# Shaping a minibinder against a cytidyltransferase-related enzyme

A tryptophan on a loop is the landmark of this site on the target, a bacterial cytidyltransferase-related enzyme. The starting binder, 64 residues long, touches it from two of its three helices. Every structure and binding outcome described here comes from computation, not experiment.

Target sequence: MTTAITFGAFDLLHYGHLRLLARMAEMASHVIVGLATDEVIMACGKAAPFYRFEIRQEMLLHTCYVNQVLRHGSAIDGGGRVKIIQEKIDFVQSHQVNLVVMGSDWRGEYDFLKPYCDVCYLERTPDISTTKIKQQLSGAVMAD

Starting binder: QESLEERFRRVVAEEDPDFSEDDFDDFFAIFEAANGDDFDDDSAEEKIRKFRRDFRRYIAKRNQ

Structure prediction before any mutation:
């Protein structure tokens, strides 16, 4: 069994997300998403996600690509902020992850995981993002 | 070519010159966890703009 993991919020799930997950499913037989909690998203100053954690998890598990979702960022208040990085290492080790997959705009930033697994940076689908979707929907209502 | 982290460090230095290295590591990890799937449908400048906005909000909350 080959296990791959990716990390993110996956709010307002869109076809760019699905293409990334489909590529992961071509590379691994078990696909995990380390899914950001509502708390960690709001801790960086953002508004609450459009879909709360449980809904984002439900949507991912219905994609046919994602086999498992892990709650990521739960330890943010529990004993030092570096624990988010350690949590990724712990997930990779405890779930026997063979491959971490991230978008190429993060190139290098997950290399701290290389002692534990392979790290792959994939070119993402252009012209789509959660931010762009929110902007298009929010015309007169949201300021950003 | 300058890395994303180097550019983020420059933003922090501009916004709060006394922000410690340990605090940067913590905020970077929070930002990354919240935005790991935030792809480059936008320019690198847009990602930097989002980082600056989130950082400003973060330090404002800490200072209350």
């Amino acid at each position: 069994m080959t296990t791959a993991i990716t990390f993110g919020a996956f709010d307002l799930l869109h076809y760019g997300h699905l293409r990334l997950l489909a590529r992961m499913a071509e590379m691994a037989s078990h696909v995990i998403v380390g899914l950001a909690t509502d708390e960690v998203i709001m801790a960086c100053g953002k508004a609450a996600p459009f879909y709360r954690f449980e809904i984002r998890q439900e949507m991912l598990l219905h994609t046919c690509y994602v086999n498992q979702v892990l709650r990521h960022g739960s330890a943010i208040d529990g004993g030092g902020r570096v624990k988010i990085i350690q949590e990724k290492i712990d997930f990779v080790q405890s779930h026997q992850v063979n491959l971490v997959v991230m978008g190429s705009d993060w190139r290098g930033e997950y290399d701290f995981l290389k002692p534990y697994c392979d790290v792959c940076y994939l070119e993402r689908t252009p012209d789509i993002s959660t931010t762009k979707i929110k902007q298009q929907l929010s015309g007169a209502v949201m300021a950003d | 070519q300058e890395s994303l982290e180097e550019r983020f460090r420059r933003v922090v230095a501009e916004e709060d010159p006394d922000f410690s290295e340990d605090d940067f590591d913590d905020f970077f990890a929070i930002f990354e966890a919240a935005n790991g799937d935030d792809f480059d449908d936008d320019s690198a400048e847009e990602k930097i703009r989002k980082f600056r906005r989130d950082f400003r909000r973060y330090i404002a909350k800490r200072n209350q």

The tryptophan is the target's Trp106. All replacements are in the binder, and each mutant is compared with the parent sequence, the best design up to that point.

## Mutant 1: A34L

Ala34, in the binder's second helix, rests against target Ile41. With leucine, the predicted effect is strongly negative, and no reliable binding arrangement emerges. The space probably cannot accommodate a large side chain.

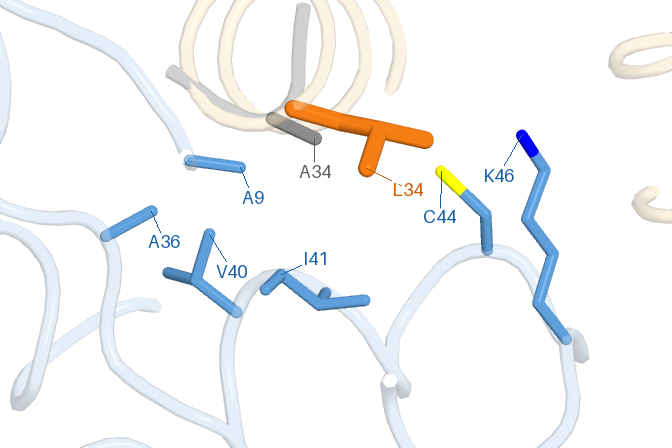
A34L near target Val40, Ile41 and Cys44, with the old side chain gray, the new one orange and target residues blue. Only one of the repeated predictions is pictured each time, with dashes for its possible hydrogen bonds; some don't hold up in repeat predictions, and the text doesn't count them.

## Mutant 2: E32D/F39Y

Glu32, in helix 2, forms a salt bridge with target Lys88, hydrogen-bonds to Tyr110 and lies against Tyr110 and Trp106. Phe39, in the following loop, contacts target Leu20 and Arg124. The modelled interaction gets weaker. Asp32 keeps both polar links but loses the aromatic packing, while Tyr39 shifts to target His17. Either replacement could be responsible.

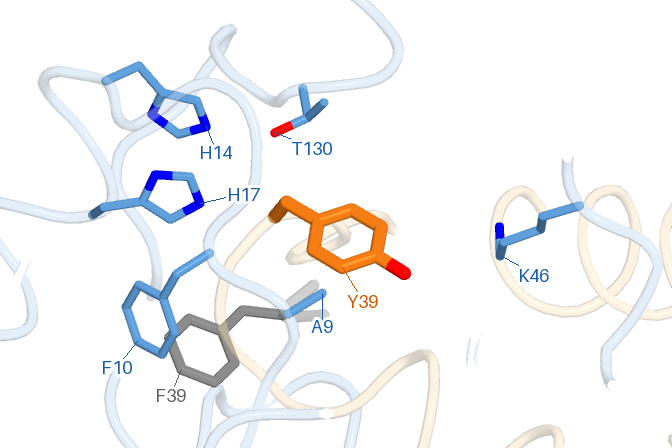
F39Y near target His14, His17 and Thr130, with the old binder laid onto the new pose.

## Mutant 3: D37P

The binder's loop residue Asp37 hydrogen-bonds to target His17 and the backbone of Ala9 and Phe10. Proline is predicted to be deleterious. It touches target Met102 instead, and probably suffers from having a rigid ring with no polar group.

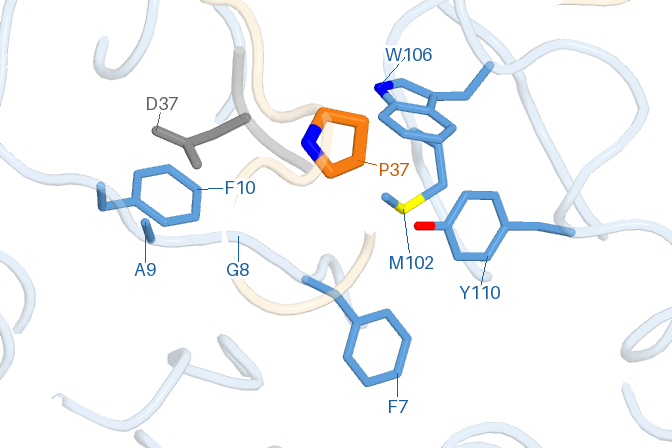
D37P near target Ala9, Phe10 and Met102.

## Mutant 4: E32Y/E46N/R57Y

Glu32 links target Lys88 and Tyr110. In binder helix 3, Glu46 has no lasting contact, and Arg57 hydrogen-bonds to the backbone of target Gly45. The modelled interaction gets much weaker, with no dependable placement of the binder. This mutant alone cannot separate the three effects.

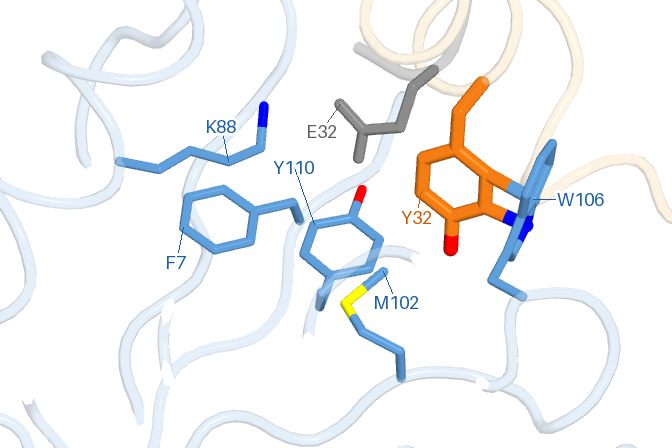
E32Y near target Lys88, Trp106 and Tyr110.

## Mutant 5: D26E

Asp26, in helix 2, lies against target Arg81. Lengthening it is predicted to be neutral. Glu26 only grazes target Gly80 and Arg81, suggesting that close packing matters little here while the acid is retained.

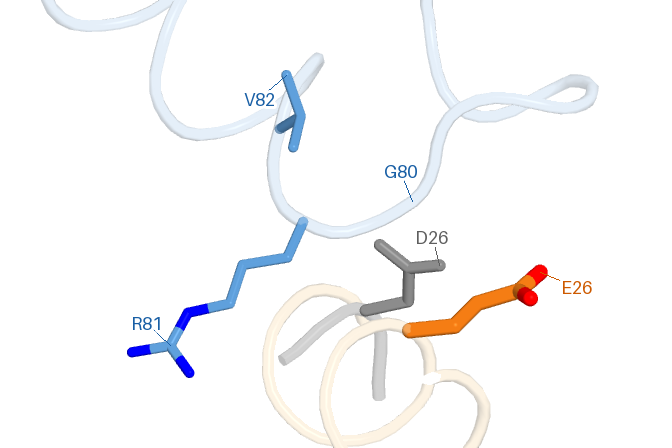
D26E near target Gly80 and Arg81.

## Mutant 6: R49M/D54E

In helix 3, Arg49 brushes target Asp144, and Asp54 pairs with target Lys46. Predicted binding is essentially unchanged. Met49 has no persistent partner, while Glu54 keeps the salt bridge and reaches target Cys44. Either acid appears to serve.

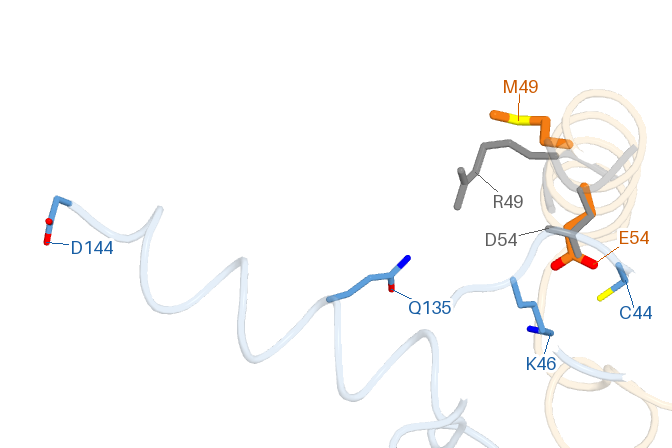
D54E and R49M with target Cys44, Lys46 and Asp144.

## Mutant 7: E32Y

Here the glutamate facing target Lys88, Trp106 and Tyr110 is replaced alone. The predicted effect is strongly negative, and again no credible pose results. This replacement is therefore enough to account for mutant 4. Tyrosine probably crowds the site while leaving the lysine without its counter-charge.

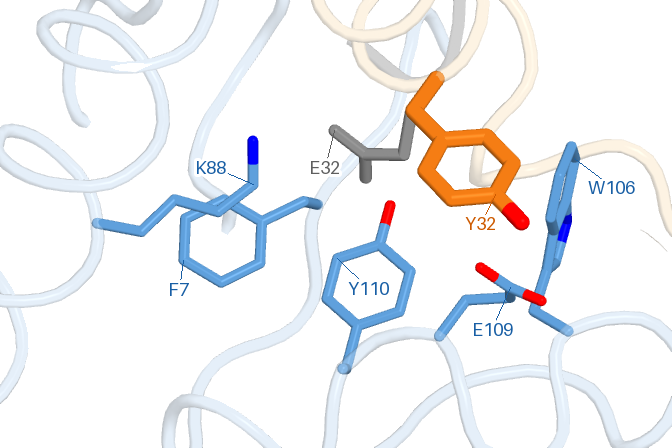
E32Y near target Lys88, Trp106, Glu109 and Tyr110.

## Mutant 8: E5K/I30L

Glu5, in helix 1, makes a backbone hydrogen bond with target Glu109 but brings two negative charges together. Ile30, in helix 2, contacts target Ala43 and Cys44. The pair is predicted to be beneficial and enters the parent sequence. Lys5 lies against Glu109 without the repulsion, and Leu30 additionally reaches target Ile76 and Ile84. Better charge matching and fuller hydrophobic contact may both contribute.

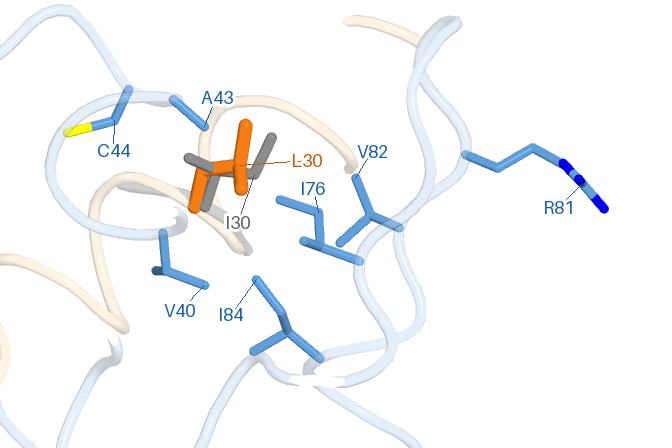
I30L among target Ala43, Cys44, Ile76 and Ile84.

## Mutant 9: F27N/E32D/R57G

Phe27, in helix 2, rests on target Cys44, Glu32 engages target Lys88 and Tyr110, and Arg57 contacts target Gly45 and Lys46. The predicted effect is negative. Asp32 preserves the glutamate's contacts this time, but Asn27 and Gly57 scarcely reach the target. Lost coverage around Cys44 and Gly45 is a plausible cause.

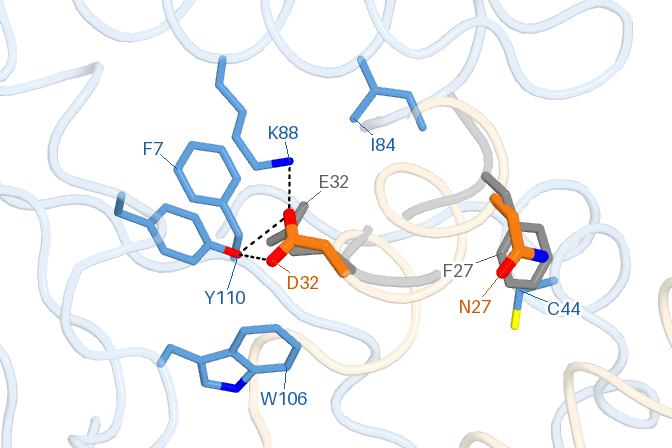
E32D and F27N with target Cys44, Lys88 and Tyr110.

## Mutant 10: A33S/A34R/N35T

Along helix 2, Ala33 lightly touches several target residues, including Val40 and Ile84. Ala34 meets target Ile41, and Asn35 hydrogen-bonds to target Lys46. The combination is predicted to be highly deleterious. Ser33 bonds to target Lys88, while binder Glu32 loses its links to Lys88 and Tyr110. Thr35 touches Trp106, and Arg34 lies against Ile41, Cys44 and Lys46. Bulk at position 34 is again a suspect, though not isolated.

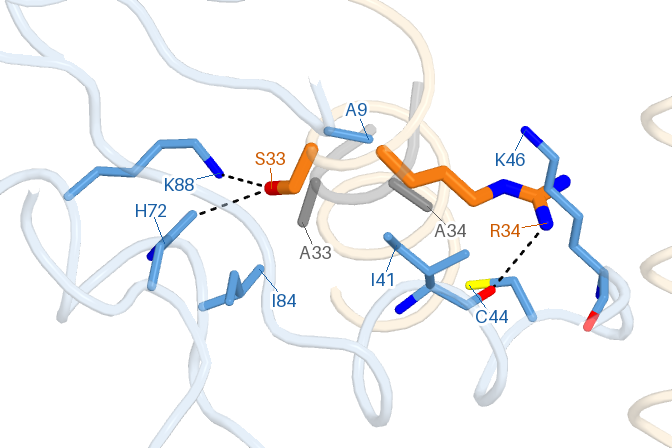
A34R and A33S with target Ile41, Lys46 and Lys88.

## Mutant 11: F39Q/S43G/A44P

Phe39 now contacts target Leu20, Met102 and Gly103. Binder Ser43 and Ala44, where the loop enters helix 3, have no stable partners. The modelled interaction gets stronger, and all three replacements are carried forward.

Gln39 fits among target His14, Gly16, His17, Arg124 and Thr125. Its side chain hydrogen-bonds to the backbone of Thr125 and Ile128, and its own backbone bonds to His14 and Thr130. Pro44 meets target Asp105, which Gly43 just brushes. An amide plausibly suits these polar groups better than a phenyl ring, although glycine and proline may also help by shaping the turn.

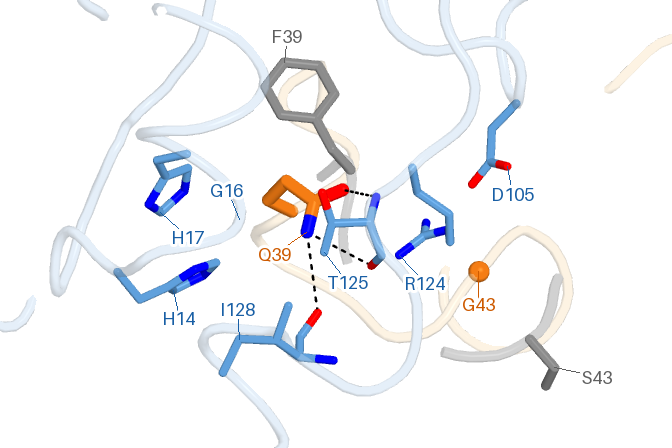
F39Q and S43G with target His14, Asp105, Thr125 and Ile128.

## Mutant 12: A34V/D40E

Ala34 touches target Ile41, and its backbone now bonds to target Lys46. The loop residue Asp40 pairs with that lysine and makes backbone hydrogen bonds with target Thr131. The predicted effect is negative. Val34 contacts target Ala9, Val40, Ile41 and Lys46, but Glu40 gives up the aspartate's links and rests on Ser129. Crowding at position 34 or the lost polar contacts could explain the decline.

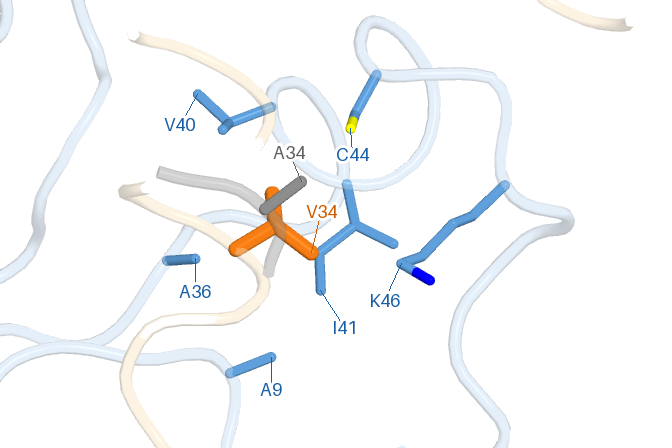
A34V near target Ala9, Val40, Ile41 and Lys46.

## Mutant 13: N35A/D37S/E46D

Asn35 hydrogen-bonds to target Lys46, Asp37 to target His17 and Phe10, and binder Glu46 now to target Thr131. Together the replacements are predicted to be neutral. Asp46 keeps its bond, whereas Ala35 merely skims Trp106 and Ser37 rests on Phe10. The lost bonds seem dispensable in this combination, so proline's effect in mutant 3 may owe more to backbone shape.

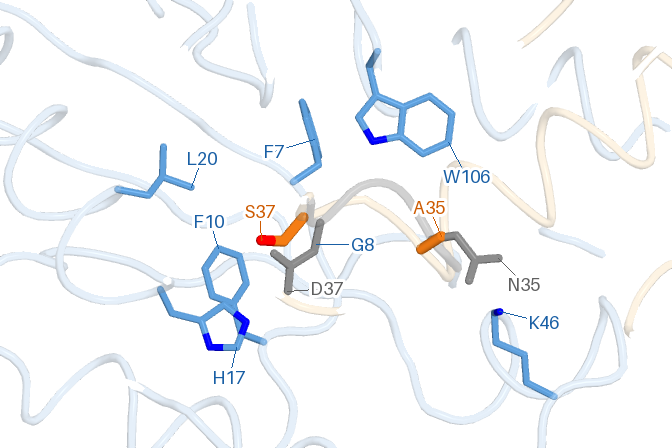
D37S and N35A with target Phe10, His17, Lys46 and Trp106.

## Mutant 14: R10E

Arg10, in helix 1, has no sustained contact with the target. With its charge reversed, the modelled interaction gets weaker. Glu10 makes no contact either, although binder Phe8 leaves target Trp106 and binder Asp38 leaves target Gly103. Direct contacts do not explain this result, and any effect on the binder's own fold is conjecture.

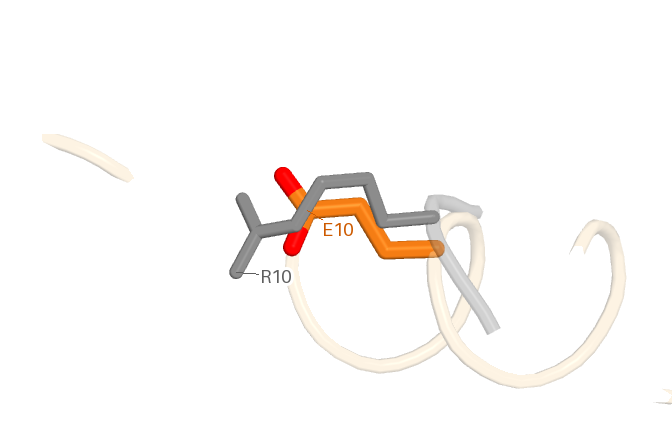
R10E, with no target residue close enough to be drawn.

## Mutant 15: A34G/D41N/G43Y

Ala34 lies against target Ile41. In the binder loop, Asp41 forms a salt bridge with target Arg124, and Gly43 grazes Arg124 and Asp105. This set is predicted to be deleterious. Gly34 loses the Ile41 contact, Asn41 loses the salt bridge, and Tyr43 finds no partner. Any of these may matter, as may glycine's poor helix propensity.

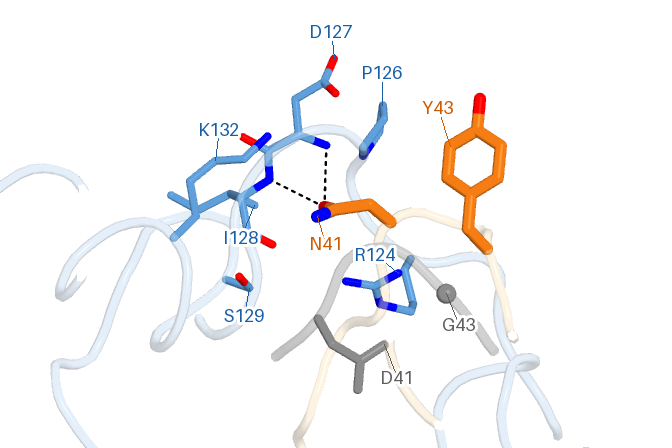
D41N and G43Y near target Arg124, Pro126 and Ser129, with the old binder laid onto the new pose.

## Mutant 16: E32A/D41E/K47I

Each original residue forms a salt bridge: Glu32 with target Lys88, Asp41 with target Arg124, and Lys47, in helix 3, with target Asp105. The predicted effect is negative. Ala32 and Ile47 still touch Trp106, and Glu41 brushes Arg124, but the salt bridges are gone. Nonpolar contact apparently does not make up for their combined loss.

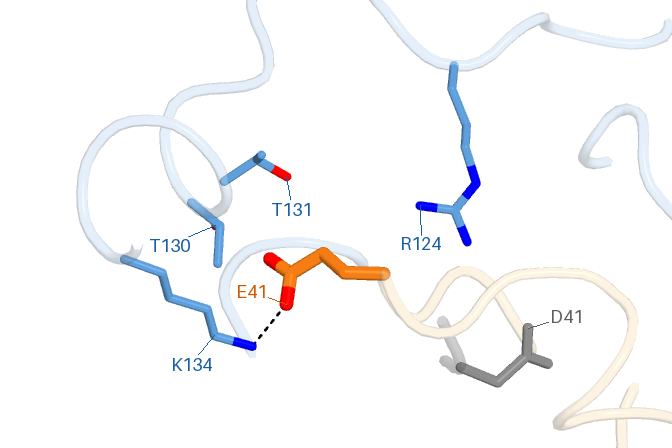
D41E near target Arg124, Thr130 and Thr131, with the old binder laid onto the new pose.

## Mutant 17: Q39Y

Gln39 hydrogen-bonds to the target backbone at Thr125 and Ile128. Tyrosine weakens the modelled interaction. Its ring lies against target Leu20, Gly103 and Arg124, much as phenylalanine did, and the glutamine's bonds disappear. This single replacement supports a role for the amide in mutant 11.

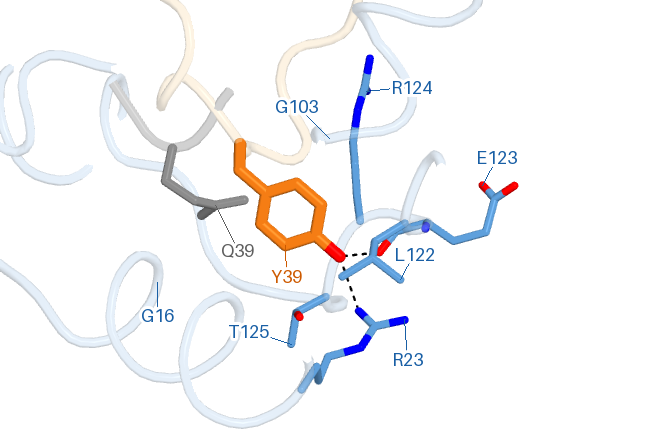
Q39Y near target Gly103, Arg124 and Thr125.

## Mutant 18: F27Y

Phe27 rests on target Cys44. The predicted effect of adding a hydroxyl is positive, and Tyr27 joins the parent sequence. It keeps the ring contact and hydrogen-bonds to the Cys44 backbone, while binder Phe31 also comes to touch that cysteine. The gain probably comes from adding a polar link without sacrificing packing.

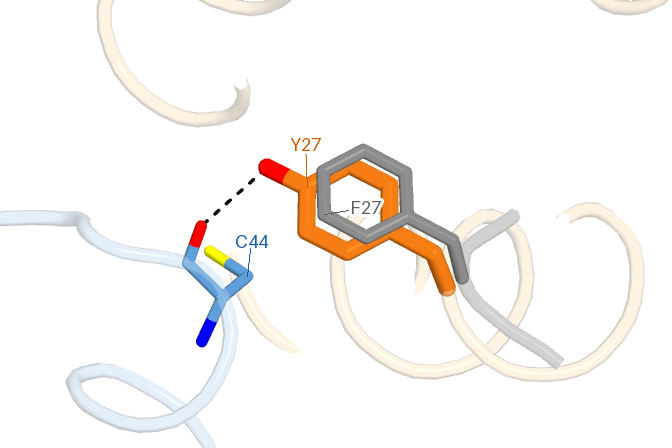
F27Y beside target Cys44.

## Mutant 19: D26P

Asp26 now forms a salt bridge with target Arg81. Proline is predicted to be deleterious. It hardly reaches the arginine, and binder Phe31 and Ala33 lose contact with target Cys44 and Val40, respectively. Unlike glutamate in mutant 5, proline removes the charge and may distort helix 2.

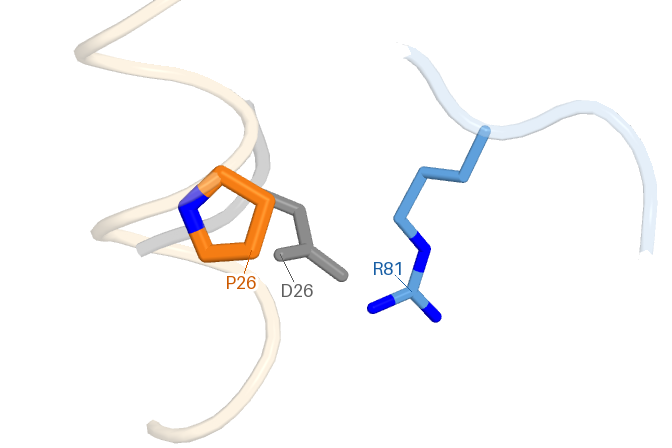
D26P beside target Arg81.

## What the predictions favor

The best design is mutant 18, carrying E5K/F27Y/I30L/F39Q/S43G/A44P. Its interface is modelled with confidence, and its predicted binding is far better than that of the starting design.

Final binder: QESLKERFRRVVAEEDPDFSEDDFDDYFALFEAANGDDQDDDGPEEKIRKFRRDFRRYIAKRNQ

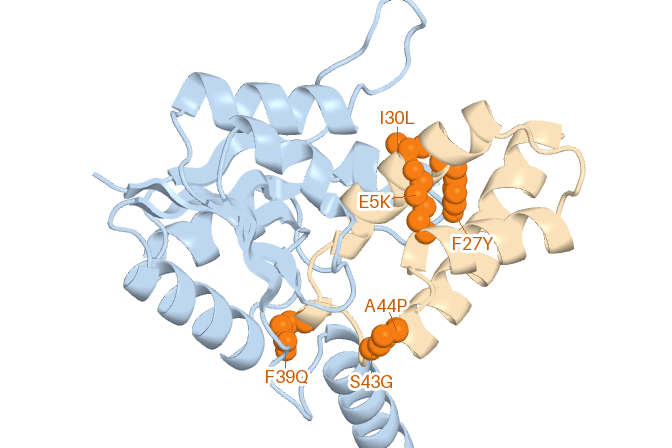
The whole final complex, with the target pale blue, the binder pale orange and side chains that differ from the start as orange spheres.

Helix 2 and the following loop carry much of the modelled interface. The predictions favor Tyr27 and Leu30 against the target's Ala43–Cys44 patch, alanine at position 34 against target Ile41, and Glu32 reaching target Lys88 and Tyr110. Binder Leu4, Phe8, Phe28 and Phe31 pack against target Trp106, although none was varied.

In the loop, the favored residue at position 39 is glutamine, which can bond to the target backbone, with Gly43 and Pro44 leading into helix 3. The favored charges complement the target: Asp26 by Arg81, Asp40 by Lys46, Asp41 by Arg124, Lys47 by Asp105 and Lys5 by Glu109. Most of these preferences, like that for Leu30, rest on combined replacements and are tentative.

The predictions argue against bulk at positions 32 and 34, an aromatic ring at 39, proline at 26 or 37, and charge reversal at 10. Overall, they favor closely fitted nonpolar side chains along helix 2, followed by a polar loop matched to the target's backbone and charges.